The starting design is a nanobody (VHH) directed at large ribosomal subunit protein bL21 from Planctomycetota. It lies along a strand of the target and reaches over the adjoining loop.

Target sequence: MYAVIEDSGTQIKVAEGDTIRIDPRELPEDAKSLTFDRVVFMGEGVTAKVGAPYVEGASVEAEILEEGRAEKIEVVKFKRRKTYRRRRGHRQPYVEVKITKIAG

Starting design: DVQLVESGGGLVQPGGSLRLSCAASGRTSSINLQGWFRQAPGKEREFIGAIDLSLGITYYALSEKGRFTISRDNSKNTLYLQMNSLRPEDTAVYYCAAGLGGRSRRLGNWDYWGQGTLVTVSS

Co-folded model of the target and the binder:
């Protein structure tokens, strides 16, 4: 069984046991888990539930593993008559979660 | 402004269940975060969990470990806390709280608080 959740305007396909990275956000207090209430699709074999816009009664539970930053990537910019030597190191922040339950 | 009124507290036996309600009234359209806290005698106020209305995400503290469920009735502006498998250490005053800013770097800023409802778990 899998679900498609909506988080921060992005749709993410998930199954129980998956580890995913979601956009950074400030977690309230010392939160340790979260539930995605916006489930747009649930599928199991040939059976499907399609949200309008969300599947009522569906939810996806997850454990919060870490708040981190992705590995450094190089953003290279070139100008016509000079090479821009400085490569901008950028580490995209994220929150990493493990999907523990798909209910609905 | 915004007023929060908790209800549903009372005396319950260990292992029992209780559902708390938090009715919100006033200028509620600006609320993006609603949550539950509790405070046992002589202890600091403890976070239980919260709903981020802008993201559609419900957060929980570890201490509840699946015994507590937060839900909301949007048509009634009412937040719920379903508590199952209650233990004597769950005895506390339970508070509803609400906040205006969803993505503020100070997400722990709770602008409005209810007066609390007492839950006593005792044999």
């Amino acid at each position: 069984m899998y679900a498609v959740i909506e988080d921060s305007g992005t749709q993410i396909k998930v199954a129980e046991g998956d580890t995913i990275r979601i956009d950074p956000r400030e977690l309230p207090e010392d939160a340790k888990s979260l539930t995605f209430d916006r489930v747009v699709f649930m599928g199991e074999g040939v059976t499907a539930k399609v949200g309008a816009p969300y599947v009522e009664g569906a939810s996806v539970e997850a454990e919060i593993l870490e708040e981190g930053r992705a590995e450094k990537i190089e953003v290279v910019k070139f100008k016509r008559r000079k090479t821009y030597r400085r490569r901008r190191g950028h580490r995209q922040p994220y929150v990493e979660v493990k999907i523990t339950k798909i209910a609905g | 402004d915004v007023q929060l009124v908790e209800s549903g507290g009372g005396l319950v036996q260990p292992g029992g269940s209780l559902r708390l309600s938090c009715a919100a009234s006033g200028r509620t359209s600006s609320i993006n975060l609603q949550g539950w806290f509790r405070q046992a005698p002589g202890k600091e106020r403890e976070f239980i969990g919260a709903i981020d209305l802008s993201l559609g995400i419900t957060y929980y503290a570890l201490s509840e470990k699946g015994r507590f469920t937060i839900s909301r009735d949007n048509s009634k502006n009412t937040l719920y806390l379903q508590m199952n498998s209650l233990r004597p250490e769950d005895t506390a005053v339970y508070y509803c709280a609400a906040g205006l800013g969803g993505r503020s770097r100070r997400l722990g800023n709770w602008d409005y608080w209810g007066q609390g409802t007492l839950v006593t778990v005792s044999s």

Residues are numbered sequentially along each chain, not by an antibody scheme. The backbone of binder G56, T58 and Y60 pairs with the target between K32 and D37. Binder I57 rests against target L34 and F36, and binder Y59 against L27, P28, A31 and L34. CDR3 and the framework meet the acidic target loop around E26 and E29.

Every structure here, and every gain, loss or lack of change, is a computational estimate rather than a measurement. Each variant is made from, and compared with, the best design so far, called the incumbent.

## Variant 1: L53F

L53F, in CDR2, leaves predicted affinity essentially unchanged. Leucine only grazes target R38, and the larger phenylalanine does no more. The hydrogen bond from binder T58 to target D37 disappears at no evident cost. The starting design remains the incumbent.

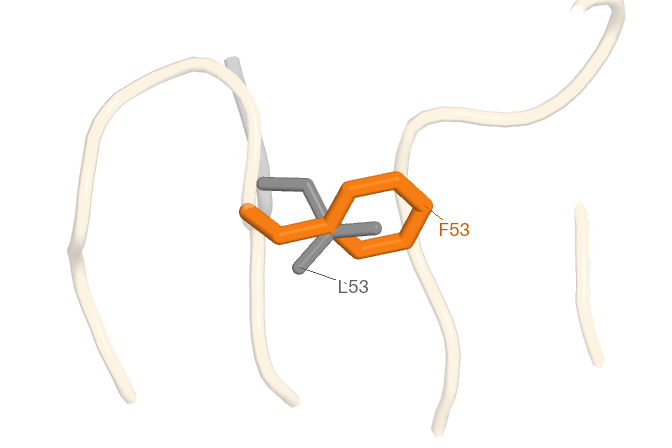
L53F is shown with the old side chain gray and the new one orange; target residues, blue in the close-ups, are too distant to appear here. Dashes in these pictures mark polar contacts in a single prediction; some don't hold up in repeat predictions, and the text doesn't count them.

## Variant 2: L33F

With L33F, in CDR1, the modelled interface improves. Leucine has no lasting contact with the target, whereas phenylalanine lies against E26 and P28. Aromatic faces pair well with proline rings, which plausibly accounts for the gain.

The surroundings also adjust. Binder F47 reaches target D30, binder Y59 reaches I64, and binder G102 gains a backbone hydrogen bond to E26, while binder F37, F47 and W110 release target E29. This variant becomes the incumbent, and L33F is carried forward.

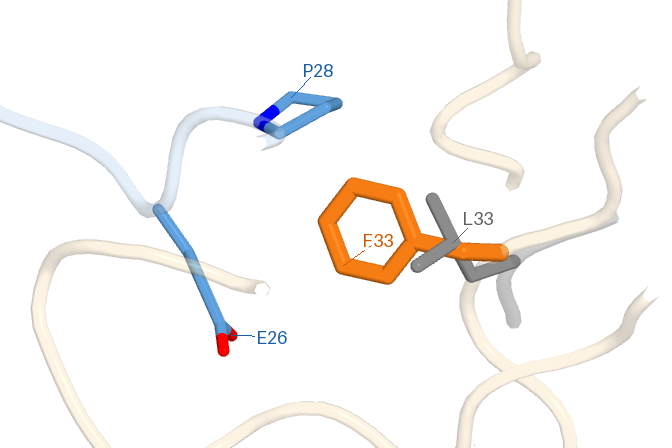
L33F is shown with target E26 and P28.

## Variant 3: L107I

The CDR3 substitution L107I is neutral in the prediction. In the incumbent, L107 leans on target E26 and pairs its backbone with L27 and E29; isoleucine retains only a backbone hydrogen bond to E29. Binder R106 loses its salt bridge to target E67, and binder R105 its backbone bond to L27. New contacts may compensate, as R105 settles against target L27 and P28 and binder R103 gains a backbone bond to E26. Leucine is retained.

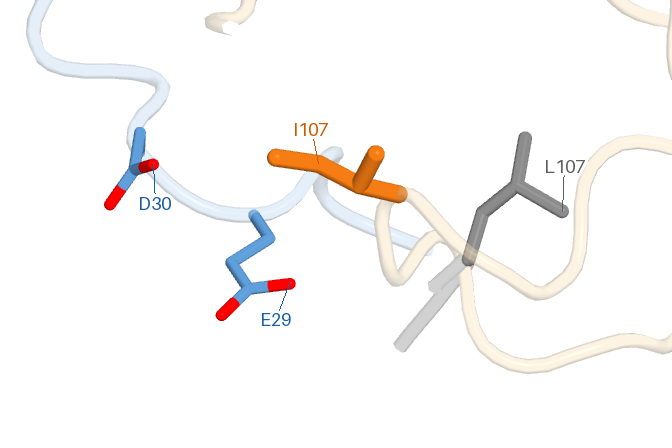
L107I is shown beside target E29 and D30, with the old binder overlaid on the new pose.

## Variant 4: I57Y

I57Y, in CDR2, comes out far behind in the prediction. Isoleucine sits against target L34 and F36. Tyrosine keeps F36 but leaves L34, lying along R25 and hydrogen-bonding to D7 and R25. Backbone hydrogen bonds from binder S54 to target R38 and from binder G56 to D37 are lost. The bulky ring probably fits poorly beside the paired strands, and its new polar contacts do not appear to repay that cost.

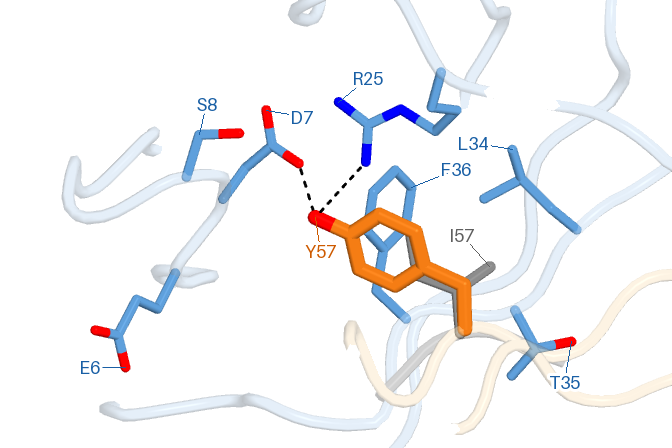
I57Y is shown among target residues including D7, R25, L34 and F36.

## Variant 5: Y59L

Predicted affinity decreases sharply with Y59L, in CDR2. The tyrosine spans a largely nonpolar patch formed by target L27, P28, A31, L34 and I64. With leucine, the binder cannot be placed reliably, so there are no new contacts to interpret. A reasonable inference is that hydrophobicity alone is insufficient and that the patch needs the reach of a broad ring.

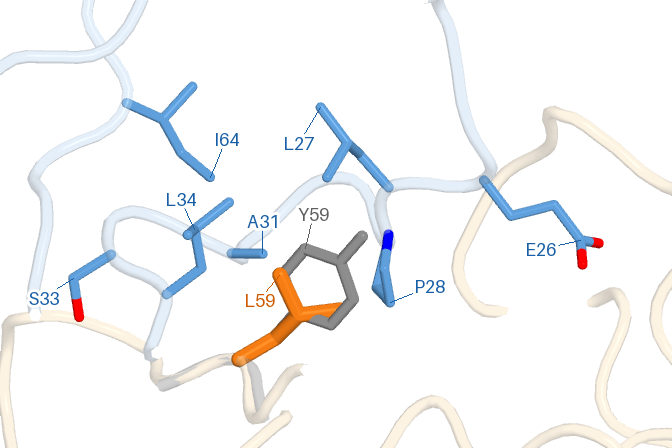
Y59L is shown with target residues including L27, P28, A31, L34 and I64.

## Variant 6: F33T

F33T is far inferior by the score. Threonine has no persistent contact where phenylalanine covers target E26 and P28. The contacts that arrived with the ring also go: binder F47 with D30, Y59 with I64 and G102 with E26. Binder L53 gains a backbone bond to target R38 and binder L107 meets P28, but the small side chain seems to leave too much of the loop unsupported.

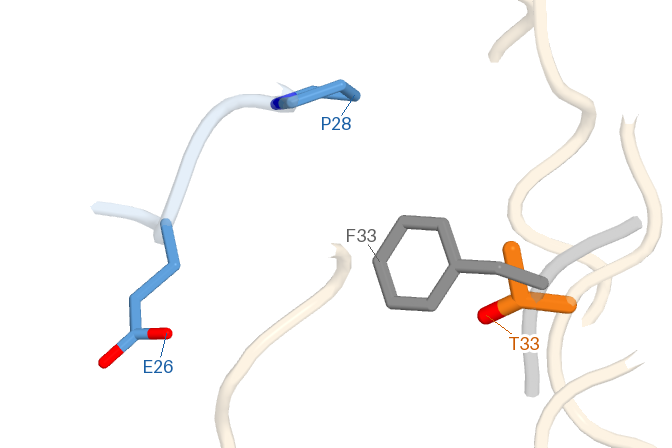
F33T is shown beside target E26 and P28.

## Variant 7: I57M

I57M is expected to hurt binding. Methionine touches target L34 and F36 just as isoleucine does, and the visible differences lie elsewhere. Binder L55 and G56 lose their backbone bonds to target R38 and D37, respectively, and binder Y59 leaves I64, although binder R106 gains contact with E29. A longer, flexible side chain may reach the same partners while holding CDR2 in a less favorable position.

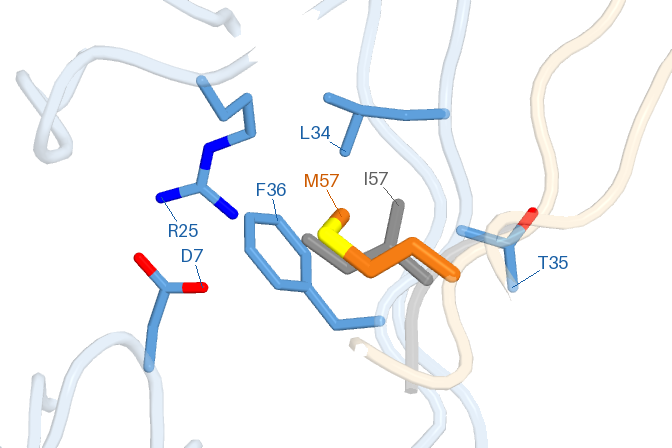
I57M is shown with target D7, R25, L34, T35 and F36.

## Variant 8: L107N

The modelled interface deteriorates with L107N. Asparagine merely brushes target E29, giving up leucine's contact with E26 and its backbone pairing with L27 and E29. Binder G102 and R105 lose their backbone bonds to the same loop and binder Y59 leaves target I64, while binder L53 gains a backbone bond to R38. Since isoleucine is tolerated, nonpolar bulk here probably helps to seat CDR3.

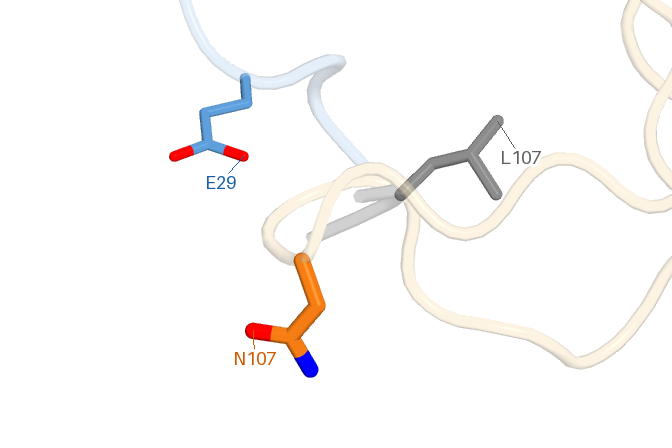
L107N is shown near target E29, with the old binder superimposed on the new pose.

## Variant 9: Y59Q

Y59Q brings a large decrease in predicted affinity. No dependable arrangement of the complex emerges to compare with tyrosine's seat on the patch around target L27 and L34. Glutamine offers hydrogen bonding and leucine offers hydrophobicity, yet neither replaces tyrosine, which points to the aromatic ring as the likely requirement.

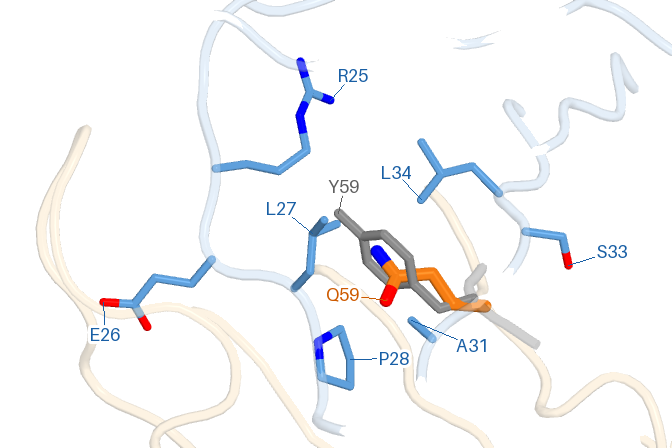
Y59Q is shown among target residues including L27, P28, A31 and L34.

## Variant 10: T58S

T58S, in CDR2, comes out level with the incumbent. Serine preserves the backbone pairing with target T35 and drops threonine's hydrogen bond to D37. That bond is also lost without penalty in L53F, suggesting that this position contributes mainly through its backbone. Threonine stays.

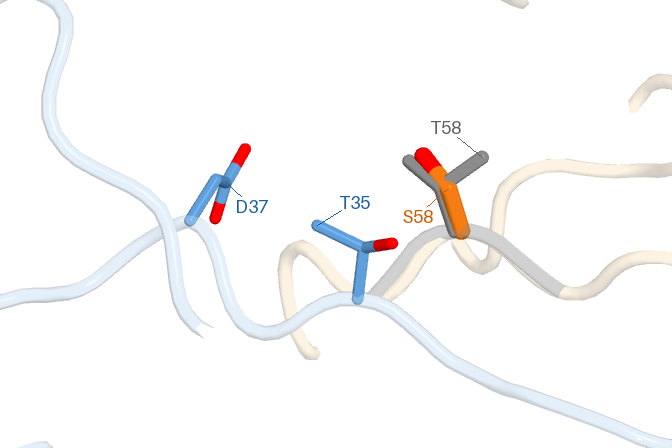
T58S is shown with target T35 and D37.

## Variant 11: R106M

R106M, in CDR3, is expected to hurt considerably. Arginine forms a salt bridge with target E67, whereas uncharged methionine only skims L27. Binder R105 and L107 both lose their backbone pairing with target L27, and binder Y59 loses I64. Charge probably matters, but L107I loses the same salt bridge without penalty, so the cost may reflect a wider loosening of CDR3 with nothing gained in return.

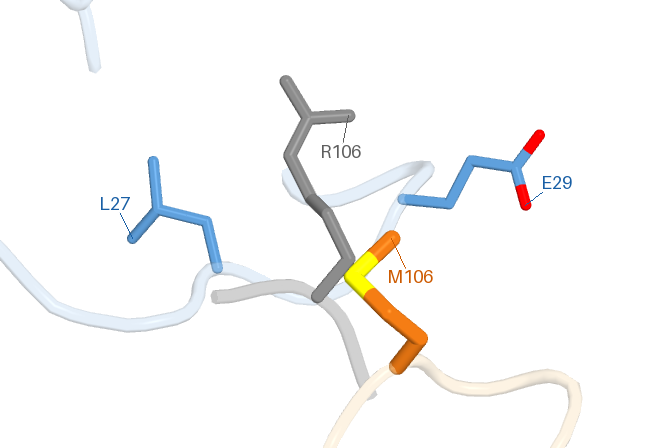
R106M is shown near target L27 and E29, with the old binder overlaid on the new pose.

## Variant 12: F33K

F33K falls far behind in the prediction. Lysine might seem a natural partner for target E26, but the variant yields no trustworthy model of the complex. A flexible, charged chain presumably cannot reproduce the flat surface that phenylalanine presents to E26 and P28.

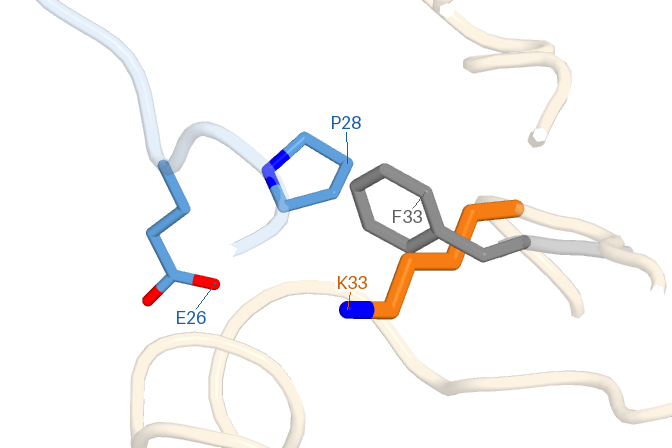
F33K is shown with target E26 and P28.

## Variant 13: D52G

With D52G, in CDR2, the modelled interface deteriorates severely. Aspartate makes only marginal contact with target E26, and the placement of the glycine variant is uncertain, so the contacts do not explain the result. Aspartate may support the shape of CDR2, which glycine would leave more flexible.

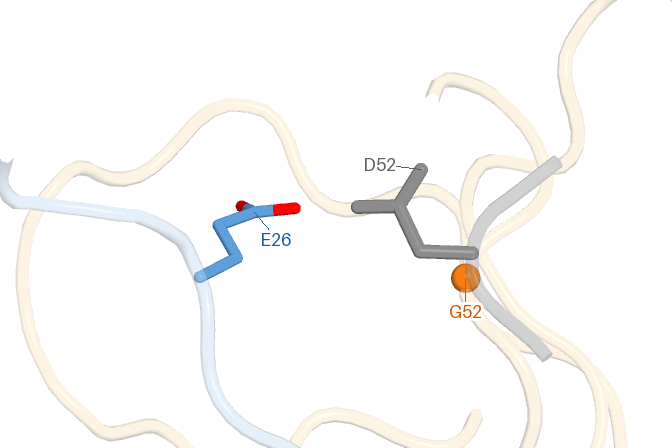
D52G is shown beside target E26.

## Variant 14: F33Y

Predicted affinity decreases steeply with F33Y. Tyrosine adds only a hydroxyl, yet it loses target P28 and scarcely reaches E26. Binder F47 parts from target A31, binder Y59 from I64, and binder G102 loses its backbone bond to E26. The site may lack the room or the hydrogen-bonding partner needed to bury that hydroxyl, so being aromatic is apparently not enough.

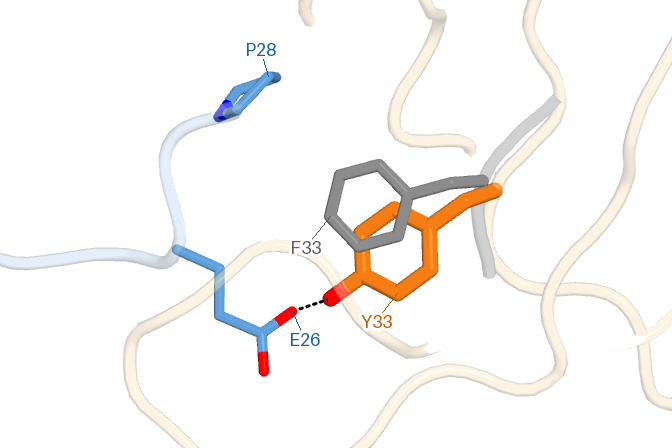
F33Y is shown alongside target E26 and P28.

## Variant 15: R105K

R105K, in CDR3, makes no appreciable difference by the score. Both residues pair with target L27 through the backbone, an interaction that does not involve arginine's guanidinium group. Lysine also preserves the positive charge, so the need for that charge remains untested. The incumbent keeps arginine.

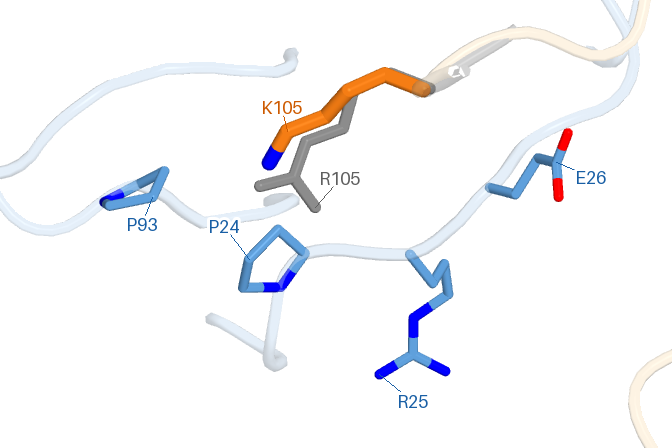
R105K is shown with target P24, R25, E26 and P93.

## Variant 16: G101R

G101R, also in CDR3, is inferior by the score. Glycine lies just within reach of target E26, but arginine finds no stable partner despite its complementary charge. Binder R106 loses its salt bridge to target E67, binder L107 leaves E26, and binder Y59 leaves I64. The loop may depend on glycine's small size or backbone freedom.

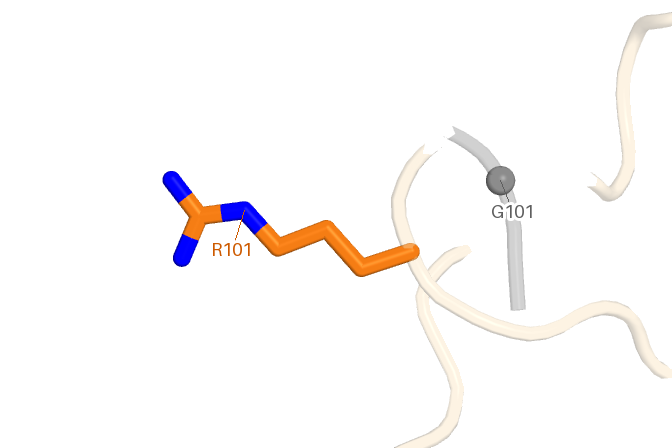
G101R is shown with the old binder overlaid on the new pose and no target residue near enough to draw.

## Variant 17: I57T

Predicted affinity holds steady with I57T. Threonine keeps target L34 but loses F36, and the backbone bond from binder G56 to target D37 goes too. Tyrosine and methionine also lose that bond, so it cannot by itself explain their penalties. Shape is a likelier explanation, since threonine and isoleucine are both compact and beta-branched, which suits a strand. Isoleucine is kept.

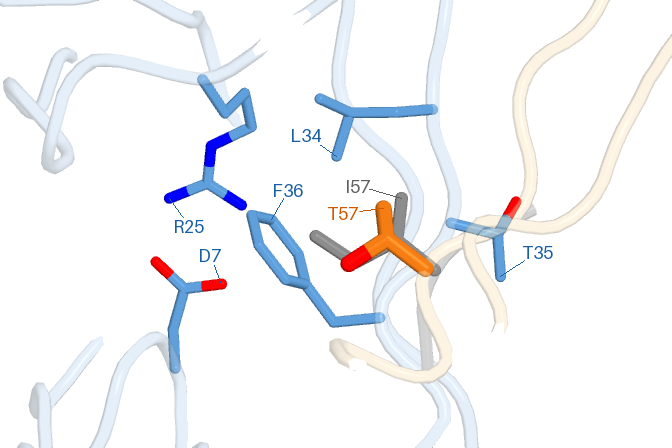
I57T is shown with target D7, R25, L34, T35 and F36.

## Variant 18: G56H

G56H, in CDR2, comes out ahead in the prediction. Glycine pairs its backbone with target D37, whereas histidine lies against R38 and hydrogen-bonds to it. Binder S54 and L55 give up their backbone bonds to R38. The imidazole offers both a flat face and a polar edge, a combination that plausibly outweighs the lost bonds. This variant becomes the incumbent.

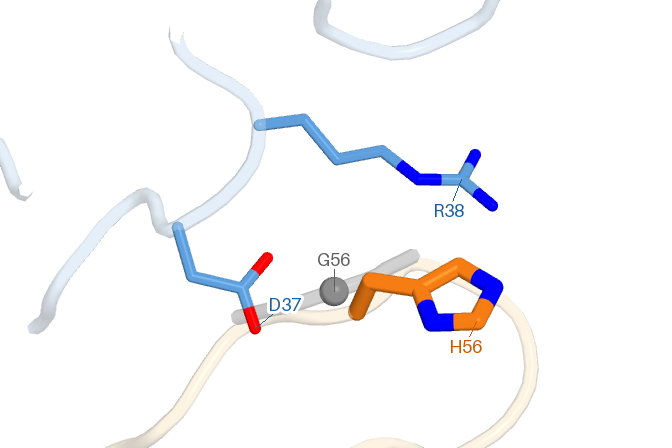
G56H is shown with target D37 and R38.

## What the target asks of a binder

The best design overall carries L33F/G56H. It is far superior to the starting design by the score, and its interface is predicted with confidence.

Final design: DVQLVESGGGLVQPGGSLRLSCAASGRTSSINFQGWFRQAPGKEREFIGAIDLSLHITYYALSEKGRFTISRDNSKNTLYLQMNSLRPEDTAVYYCAAGLGGRSRRLGNWDYWGQGTLVTVSS

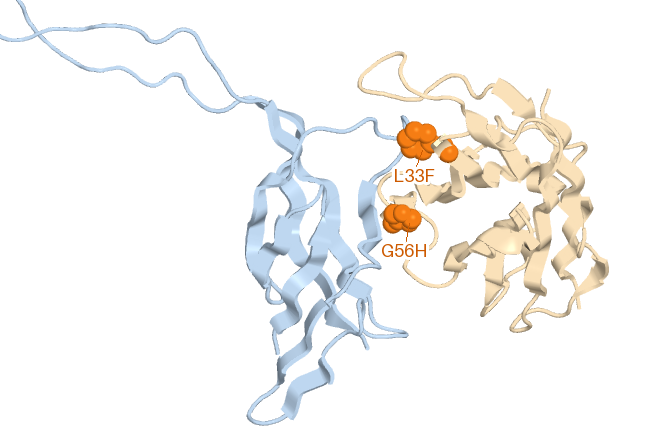
The final complex is shown with the target pale blue, the binder pale orange and the side chains of L33F/G56H as orange spheres.

The predictions favor a binder that pairs its backbone with the target strand, through T58 and Y60, and covers the neighboring loop with closely fitted rings. Phenylalanine is the best residue tried at binder position 33, against target E26 and P28, and tyrosine the best at 59, on the patch around L27 and L34. Histidine at binder position 56 adds a side-chain hold on target R38.

Around these, they favor a compact, beta-branched residue at binder position 57, a branched nonpolar one at 107, and arginine at 106 facing target E67. Binder D52 and G101 are best retained despite their scant contact. Conservative substitutions are tolerated at 58 and 105, where the backbone appears to do the work.

The predictions disfavor small, charged or hydroxyl-bearing side chains at 33, loss of the ring at 59, and long or bulky ones at 57. Although the target loop is acidic, neither lysine at 33 nor arginine at 101 is expected to help, which suggests that an added charge is no substitute for fit.